# A helical minibinder against the CRISPR-associated protein Csx3

The starting design was a minibinder of 70 residues that laid two helices across a patch of loops on the bacterial CRISPR-associated protein Csx3.

Target sequence: MSIDEGHVISWNISAYEKFTLCNFSIASTGGLLEPHSINRAKLPEGLEMSKGLILSGRGPIWLYGYLVHLSHTFAWIALYDPRLGGAVVIERHVKNAPNLGEIIKLPEYPEVT

Starting binder sequence: QEESEAERTRRKLRSAEKIMAEISEDIKDVIARIAANDGDDDELASLIQELIRALYWYSFYANYYLRLLQ

Backbone model:
């Protein structure tokens, strides 16, 4: 039995043809992830780095920075912004990647009104 | 069930090969466009910048690939 009570990140993964959507959730009794737990923040296993990676989830700014750092091998990276109703491309390594600043609409996340 | 260490390494090698092949085609394309440039210096500068970026990322993934082989 796995106890996931501390500052642990849970992932929900959706695989698409050109990218993988990784939504994270922070399970915390105090409602916050503490920085000393940063070494416990890891990407899910089995991701295809030749595809793009879209990160989504509610979390602190420093966690997003760290997750992006961990994602540096992916062909491109985007971050979901619910206020924009899509994921913003922030890093690209191949010409056949979306442009920096492009907003990718996600079928699983209806637009925020 | 769980991916073995050997299977994980093989997957990463295949992924790096795929990205490197894609960047190799980008490099070939930009070199051809540089060779075809007809005196447009702004276009030429942009193409050289594109080439430099593609070479950087190709080298990055080649080094990553080498590390996995070791």
């Amino acid at each position: 039995m796995s106890i996931d009570e501390g500052h642990v990140i849970s992932w929900n993964i959706s695989a698409y043809e050109k990218f993988t959507l990784c939504n994270f959730s922070i399970a915390s009794t105090g409602g916050l992830l503490e920085p000393h737990s940063i070494n416990r923040a890891k990407l899910p296993e089995g991701l295809e780095m030749s595809k793009g990676l879209i990160l989504s989830g509610r979390g602190p700014i420093w966690l997003y920075g760290y997750l992006v750092h961990l994602s540096h091998t992916f062909a491109w990276i985007a971050l979901y912004d619910p206020r924009l109703g899509g994921a913003v491309v922030i890093e690209r390594h191949v010409k056949n990647a979306p442009n920096l600043g492009e907003i990718i609409k996600l079928p699983e996340y209806p637009e925020v009104t | 069930q769980e991916e073995s260490e050997a299977e994980r390494t093989r997957r990463k090698l295949r992924s790096a090969e795929k990205i490197m092949a894609e960047i190799s085609e980008d490099i070939k394309d930009v070199i051809a466009r540089i060779a075809a440039n007809d005196g447009d210096d702004d276009e030429l500068a942009s193409l050289i910048q594109e080439l430099i970026r593609a070479l950087y990322w190709y080298s990055f993934y080649a080094n990553y690939y080498l590390r996995l082989l070791q």

The binder's first helix ran along the target loop from Glu45 to Ser50 and continued to the target's Val94 and Lys95. The second helix set its aromatic residues Trp57, Phe60, Tyr61 and Tyr64 against the target surface around His72, Thr73 and His93. Every structure and outcome described here was a computed prediction, with no laboratory measurement behind it. Each variant was made from the best design so far and compared with it.

## The charges around target Lys95

The first variant carried Arg33Glu in helix 1, where the arginine had placed a positive charge near the target's positively charged Lys95. Predicted binding stayed about the same. Glu33 formed a salt bridge with that lysine, but the binder's Asp29 lost its own, so one ion pair probably just replaced another. The edit was not kept.

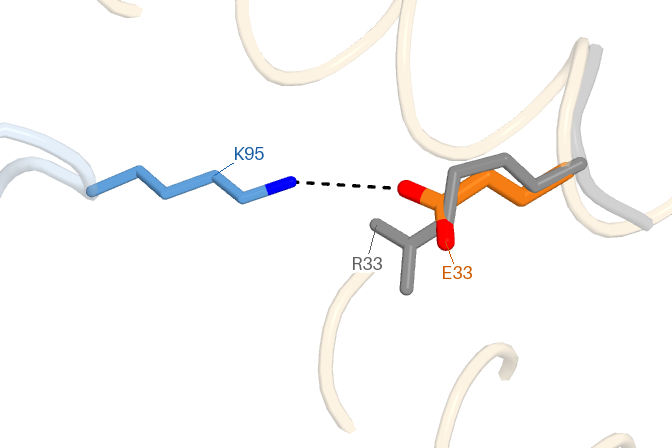
Arg33Glu beside target Lys95, with the old side chain in gray, the new one in orange and the target in blue. Dashes in these pictures mark polar contacts in a single prediction; the text follows the consensus of the predictions, so the two can differ.

## The aromatic face of helix 2 and its neighbors

Ile23Glu and Phe60His were made together. Ile23, in helix 1, had rested against target Val94, and Phe60 against target His72 and Thr73. The pair was predicted to destabilize the complex severely, and the binder could no longer be placed with confidence. Both edits put polar groups where nonpolar ones had packed, and either could have been responsible.

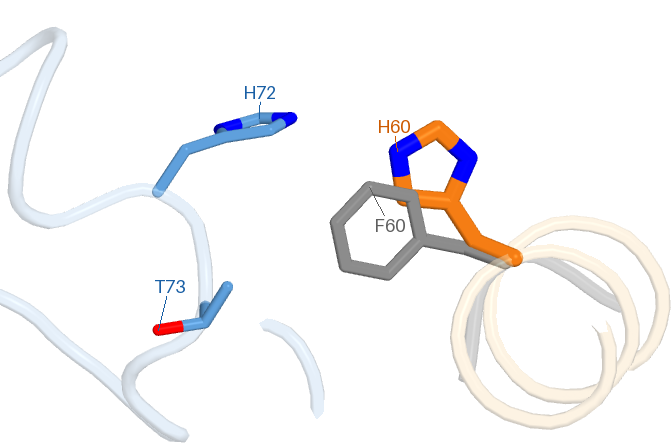
Phe60His near target His72 and Thr73, with the variant superimposed on the earlier design's pose.

Tyr61Gln replaced a helix 2 residue that lay against target Thr73 and formed hydrogen bonds to target His93 and the backbone of Thr73 and Phe74. This edit was predicted to diminish binding greatly, and no reliable pose emerged. Glutamine can also form hydrogen bonds, but it probably lacked the reach and rigid packing surface of the tyrosine.

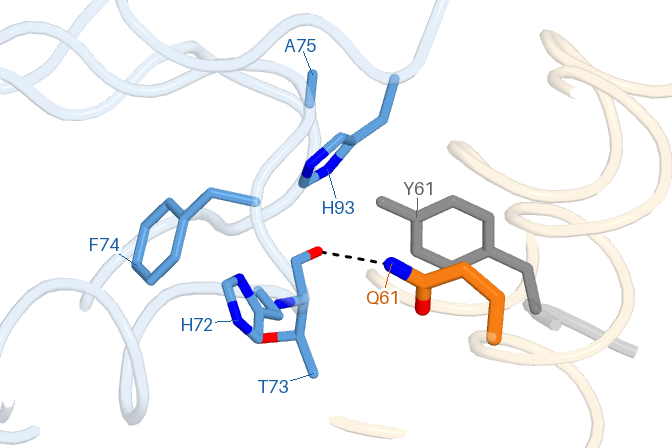
Tyr61Gln with target residues His72 to Ala75 and His93.

The next variant combined Tyr61Trp, at the same hydrogen-bonding site, with Tyr64Leu, whose original ring had covered target Met49 and Thr73. The complex was predicted to be strongly destabilized, and its arrangement became uncertain. Tryptophan is aromatic but bulkier than tyrosine and has no hydroxyl, which may have spoiled the fit, although this variant alone could not separate the edits.

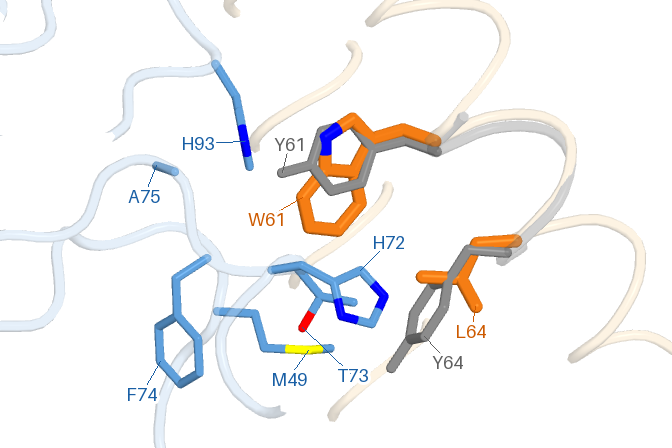
Tyr61Trp and Tyr64Leu among target Met49, Thr73, Phe74 and His93.

Trp57Gln exchanged the large helix 2 ring that had leaned on target His72 and His93. It was predicted to diminish binding sharply, leaving no dependable placement of the binder. A small, flexible amide was probably a poor substitute for the broad indole surface against these histidines.

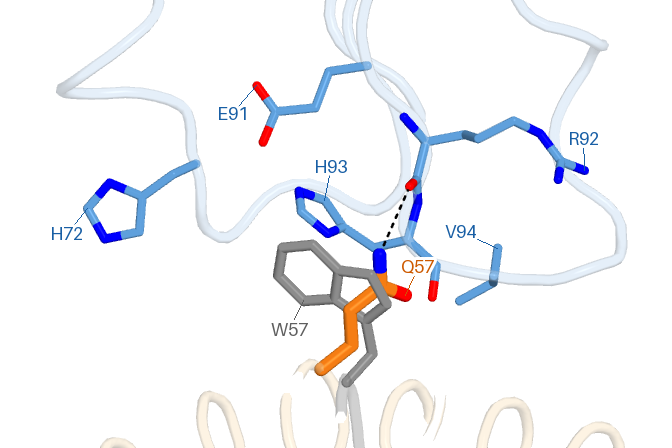
Trp57Gln beside target His72 and the stretch from Glu91 to Val94.

Phe60Asp and Tyr64Met altered rings one helical turn apart, the first touching target His72 and Thr73, the second target Met49 and Thr73. Together they were predicted to destabilize the complex greatly. Met64 kept the tyrosine's partners and the binder's Lys12 gained contact with target Met49, but Asp60 made no lasting contact. Lost packing at position 60 was therefore the likelier cause, though that edit was not tested alone.

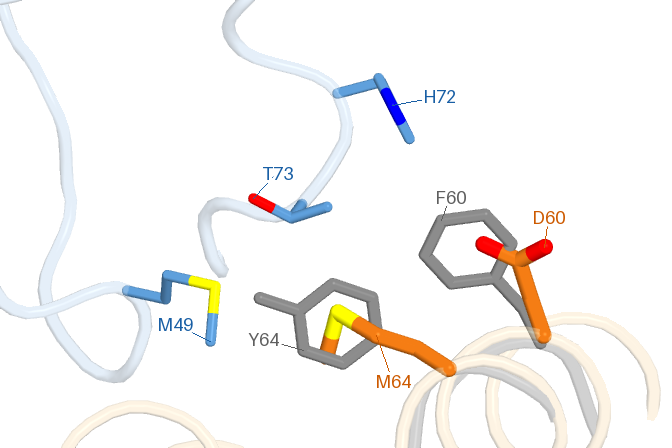
Phe60Asp and Tyr64Met with target Met49, His72 and Thr73.

## The nonpolar contacts at target Met49 and Val94

Still working from the starting design, the next variant paired Ile19Val with Tyr64Leu. Ile19, in helix 1, had met target Met49 and Ser50, while Tyr64 had met target Met49 and Thr73. Predicted binding was essentially unchanged, and neither edit was carried forward. Both smaller residues kept the same partners. The binder's Lys12 also reached target Met49, and its Ser15 traded a hydrogen bond to target Glu48 for bonds to the backbone of Met49 and Ser50. Leucine thus seemed tolerable at position 64, which pointed to Tyr61Trp as the main fault in the earlier pairing.

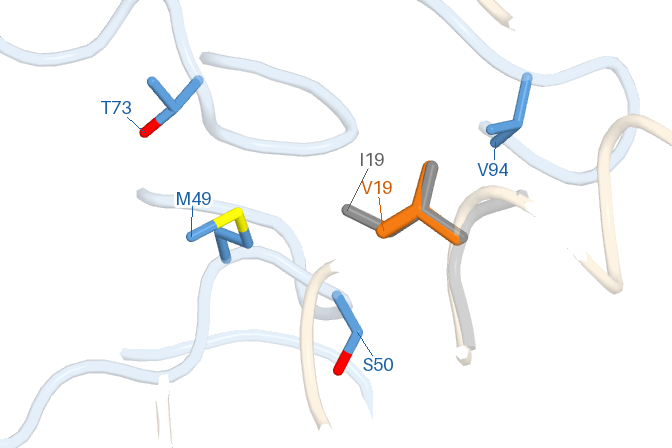
Ile19Val among target Met49, Ser50, Thr73 and Val94.

Arg8Lys and Ile23Tyr both lay in helix 1, where Arg8 had formed a salt bridge with target Glu45 and Ile23 had touched target Val94. The combination was predicted to diminish binding steeply, and no trustworthy pose remained. Since lysine preserved the charge, crowding by the large tyrosine ring was a plausible cause, but a cost from losing the arginine could not be excluded.

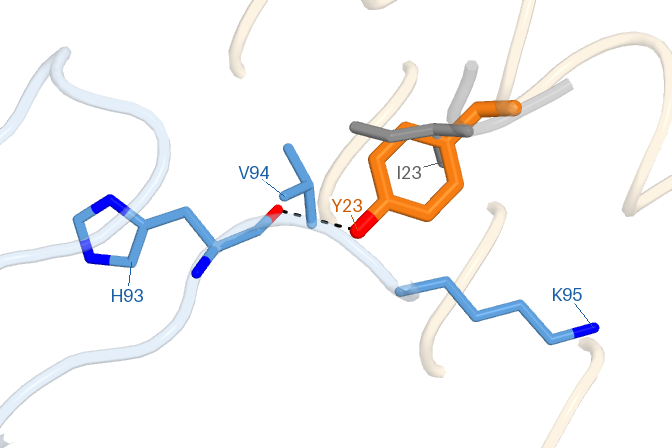
Ile23Tyr next to target His93, Val94 and Lys95.

Ile23Leu, made alone, moved the branch point of the side chain that sat against target Val94. It was predicted to boost binding, and this variant became the best design so far. Leu23 still met Val94, while the binder's Tyr61 gained packing against target Met49. A residue of equal size but different shape may have let the helices settle more snugly.

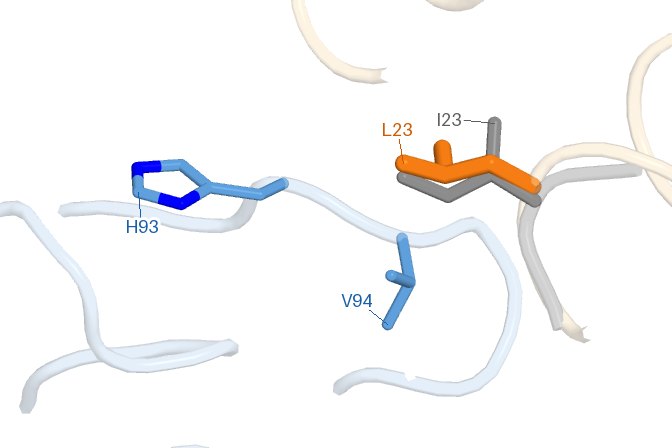
Ile23Leu next to target His93 and Val94.

Leu23Met then replaced that leucine at target Val94, while Tyr64Glu replaced the ring over target Met49 and Thr73. These edits were predicted to destabilize the complex markedly, and the binder's position could not be resolved. Position 64 had kept its contacts as leucine or methionine, so a charge on this packing surface was a reasonable suspect, although the flexible Met23 might also have contributed.

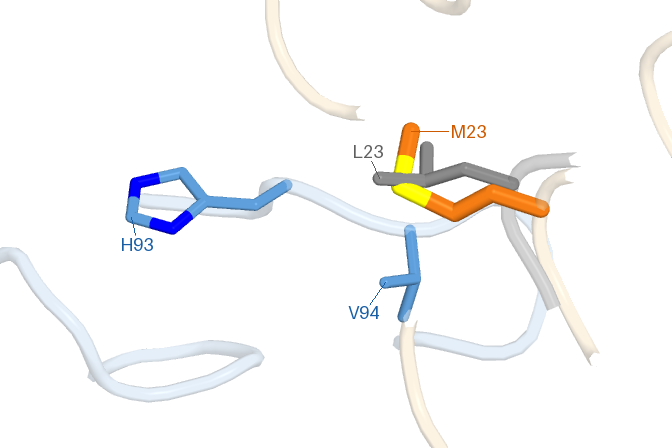
Leu23Met with target His93 and Val94.

## Helix 1 along the target's Glu45 to Ser50 loop

Ser15Leu changed a small binder residue that had hydrogen-bonded to target Glu48 and nestled against Met49. Binding was predicted to be greatly diminished, with no convincing pose. The lost hydrogen bond could have mattered, or leucine could have been too large for a position so near the loop.

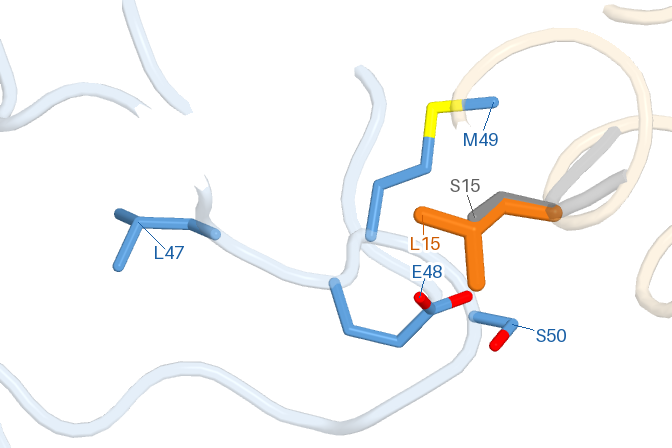
Ser15Leu beside target Leu47 to Ser50, with the variant overlaid on the earlier design's pose.

Glu3Gln and Glu22Lys involved residues with only glancing contacts in the best design so far: Glu3, in the binder's opening loop, with target Gly46, and Glu22 with target Val94 and Asn96. The variant was predicted to destabilize the complex severely and could not be positioned reliably. Such faint contacts did not explain so large an effect, although both edits made the binder more positive.

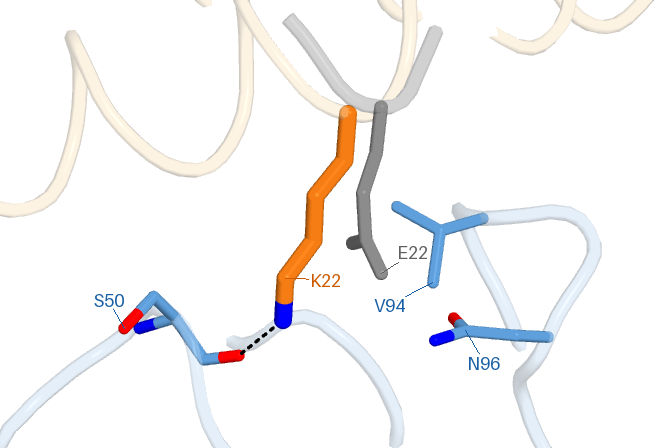
Glu22Lys near target Ser50, Val94 and Asn96.

Arg11Tyr came with Trp57Ser. Arg11 had lain over target Gly46 and hydrogen-bonded to the backbone of Leu47, while Trp57 had pressed on target His93. The edits were predicted to diminish binding drastically, and no clear pose was found. Removing the tryptophan had already been costly alone, so the result said little about tyrosine at position 11.

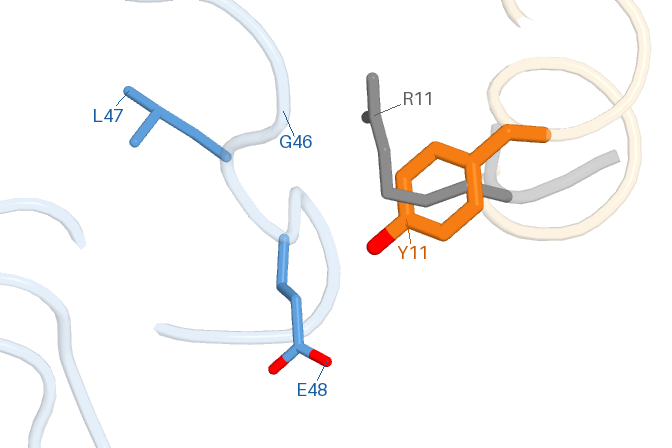
Arg11Tyr alongside target Gly46, Leu47 and Glu48.

Glu2His changed a binder loop residue with no persistent target contact, and the accompanying Ile19Leu changed the residue against target Met49 and Ser50. This pair was predicted to stabilize the complex, and both edits joined Leu23 in the best design so far. His2 remained unengaged, whereas Leu19 kept the old partners and also reached target Ala75. That added packing was the likely source of the gain, though no variant isolated it.

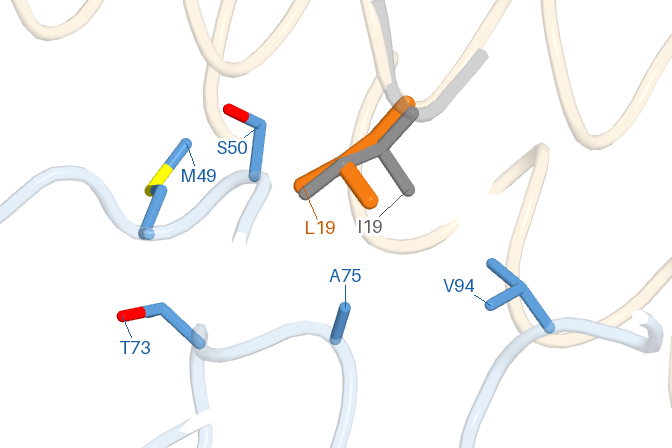
Ile19Leu among target Met49, Ser50, Thr73, Ala75 and Val94.

## The middle of helix 2

Ala54Ser added a hydroxyl at a binder position that had no consistent contact with the target. The predicted stability of the complex hardly moved, and alanine was retained. Ser54 found no partner either, presumably because it lay too far from the target surface.

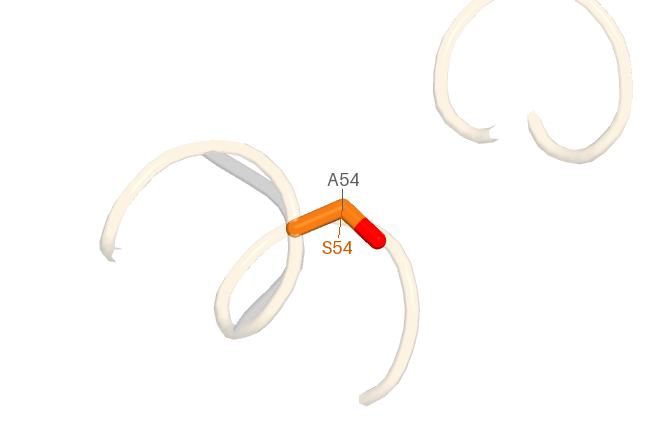
Ala54Ser, with no target residue near enough to be drawn.

Tyr61Ile replaced the tyrosine that now packed against target Met49 and Thr73 while hydrogen-bonding to target His93 and the backbone of Thr73 and Phe74. It was predicted to destabilize the complex profoundly, and the binder had no well-defined placement. A short, branched hydrocarbon could not supply those hydrogen bonds and probably filled the site poorly.

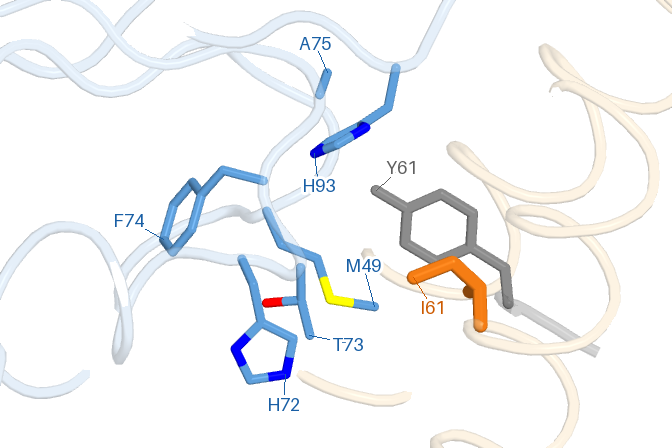
Tyr61Ile with target Met49, Thr73, Phe74 and His93.

Tyr61Met removed the same ring and hydroxyl, while His2Glu restored the original residue at a loop position lacking steady contacts. Predicted binding was again heavily diminished, with no credible pose. Glu2 had been compatible with earlier poses, so methionine was the likelier culprit, suggesting that a longer nonpolar chain could not stand in for tyrosine either.

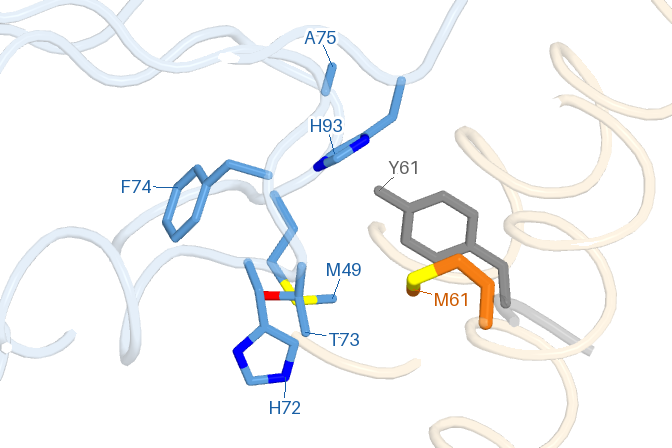
Tyr61Met with target Met49, His72 to Ala75 and His93.

## Helix 1 beside target Met49

Lys12Glu and Ser15Gly were introduced together. Lys12 had only grazed target Met49, while Ser15 had packed against it and hydrogen-bonded to target Glu48. The pair was predicted to boost binding, and both edits were kept. Glu12 packed against Met49, and Gly15 just brushed target Met49 and Ser50. The binder's Glu3 gained a backbone hydrogen bond with target Glu45, while its Tyr61 lost contact with Met49.

Glycine usually costs helix stability, but here it may have allowed a closer approach to the loop, though the credit could not be divided between the edits. The serine's hydrogen bond appeared dispensable in this setting, making bulk the better explanation for the Ser15Leu result.

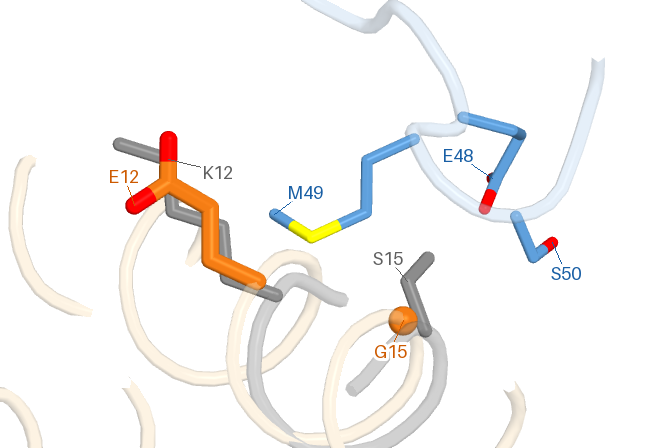
Lys12Glu and Ser15Gly beside target Glu48, Met49 and Ser50.

## The whole interface

The best design overall carried Glu2His, Lys12Glu, Ser15Gly, Ile19Leu and Ile23Leu. Together these edits were predicted to boost binding greatly over the starting design, and the interface was modelled with confidence.

Final binder sequence: QHESEAERTRRELRGAEKLMAELSEDIKDVIARIAANDGDDDELASLIQELIRALYWYSFYANYYLRLLQ

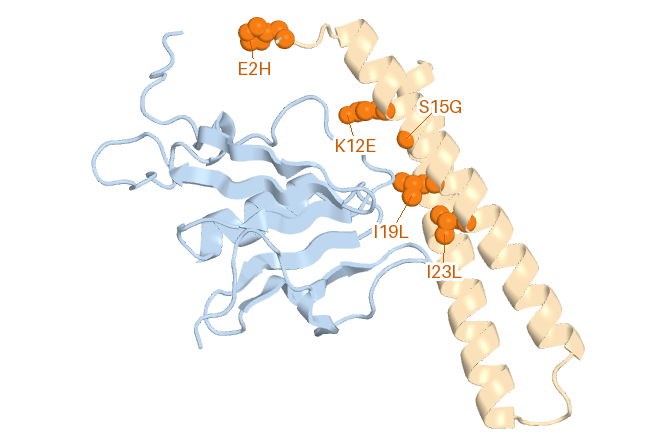
The final complex, with the target in pale blue, the binder in pale orange and the side chains that differ from the start as orange spheres.

On binder helix 2, the predictions favored keeping an aromatic face against target His72, Thr73 and His93. Position 61 called for tyrosine, probably for its combination of ring packing and hydrogen bonding, and position 57 for tryptophan. Phenylalanine was preferred at 60, on the evidence of paired edits only, while 64 appeared to accept leucine as well as tyrosine.

On helix 1, they favored leucine at 19 against target Met49, Ser50 and Ala75, leucine at 23 against target Val94, and a very small residue at 15, best as glycine alongside Glu12. The favored design also retained Arg11 on the backbone of target Leu47, and the acidic Asp26, Asp29 and Glu50 around target Lys95, where another acid added no clear benefit. The predictions argued against bulk at 15 and against replacing Trp57 or Tyr61. More tentatively, they disfavored charge at 23, 60 or 64, a large ring at 23, and giving up Glu3 and Glu22 together.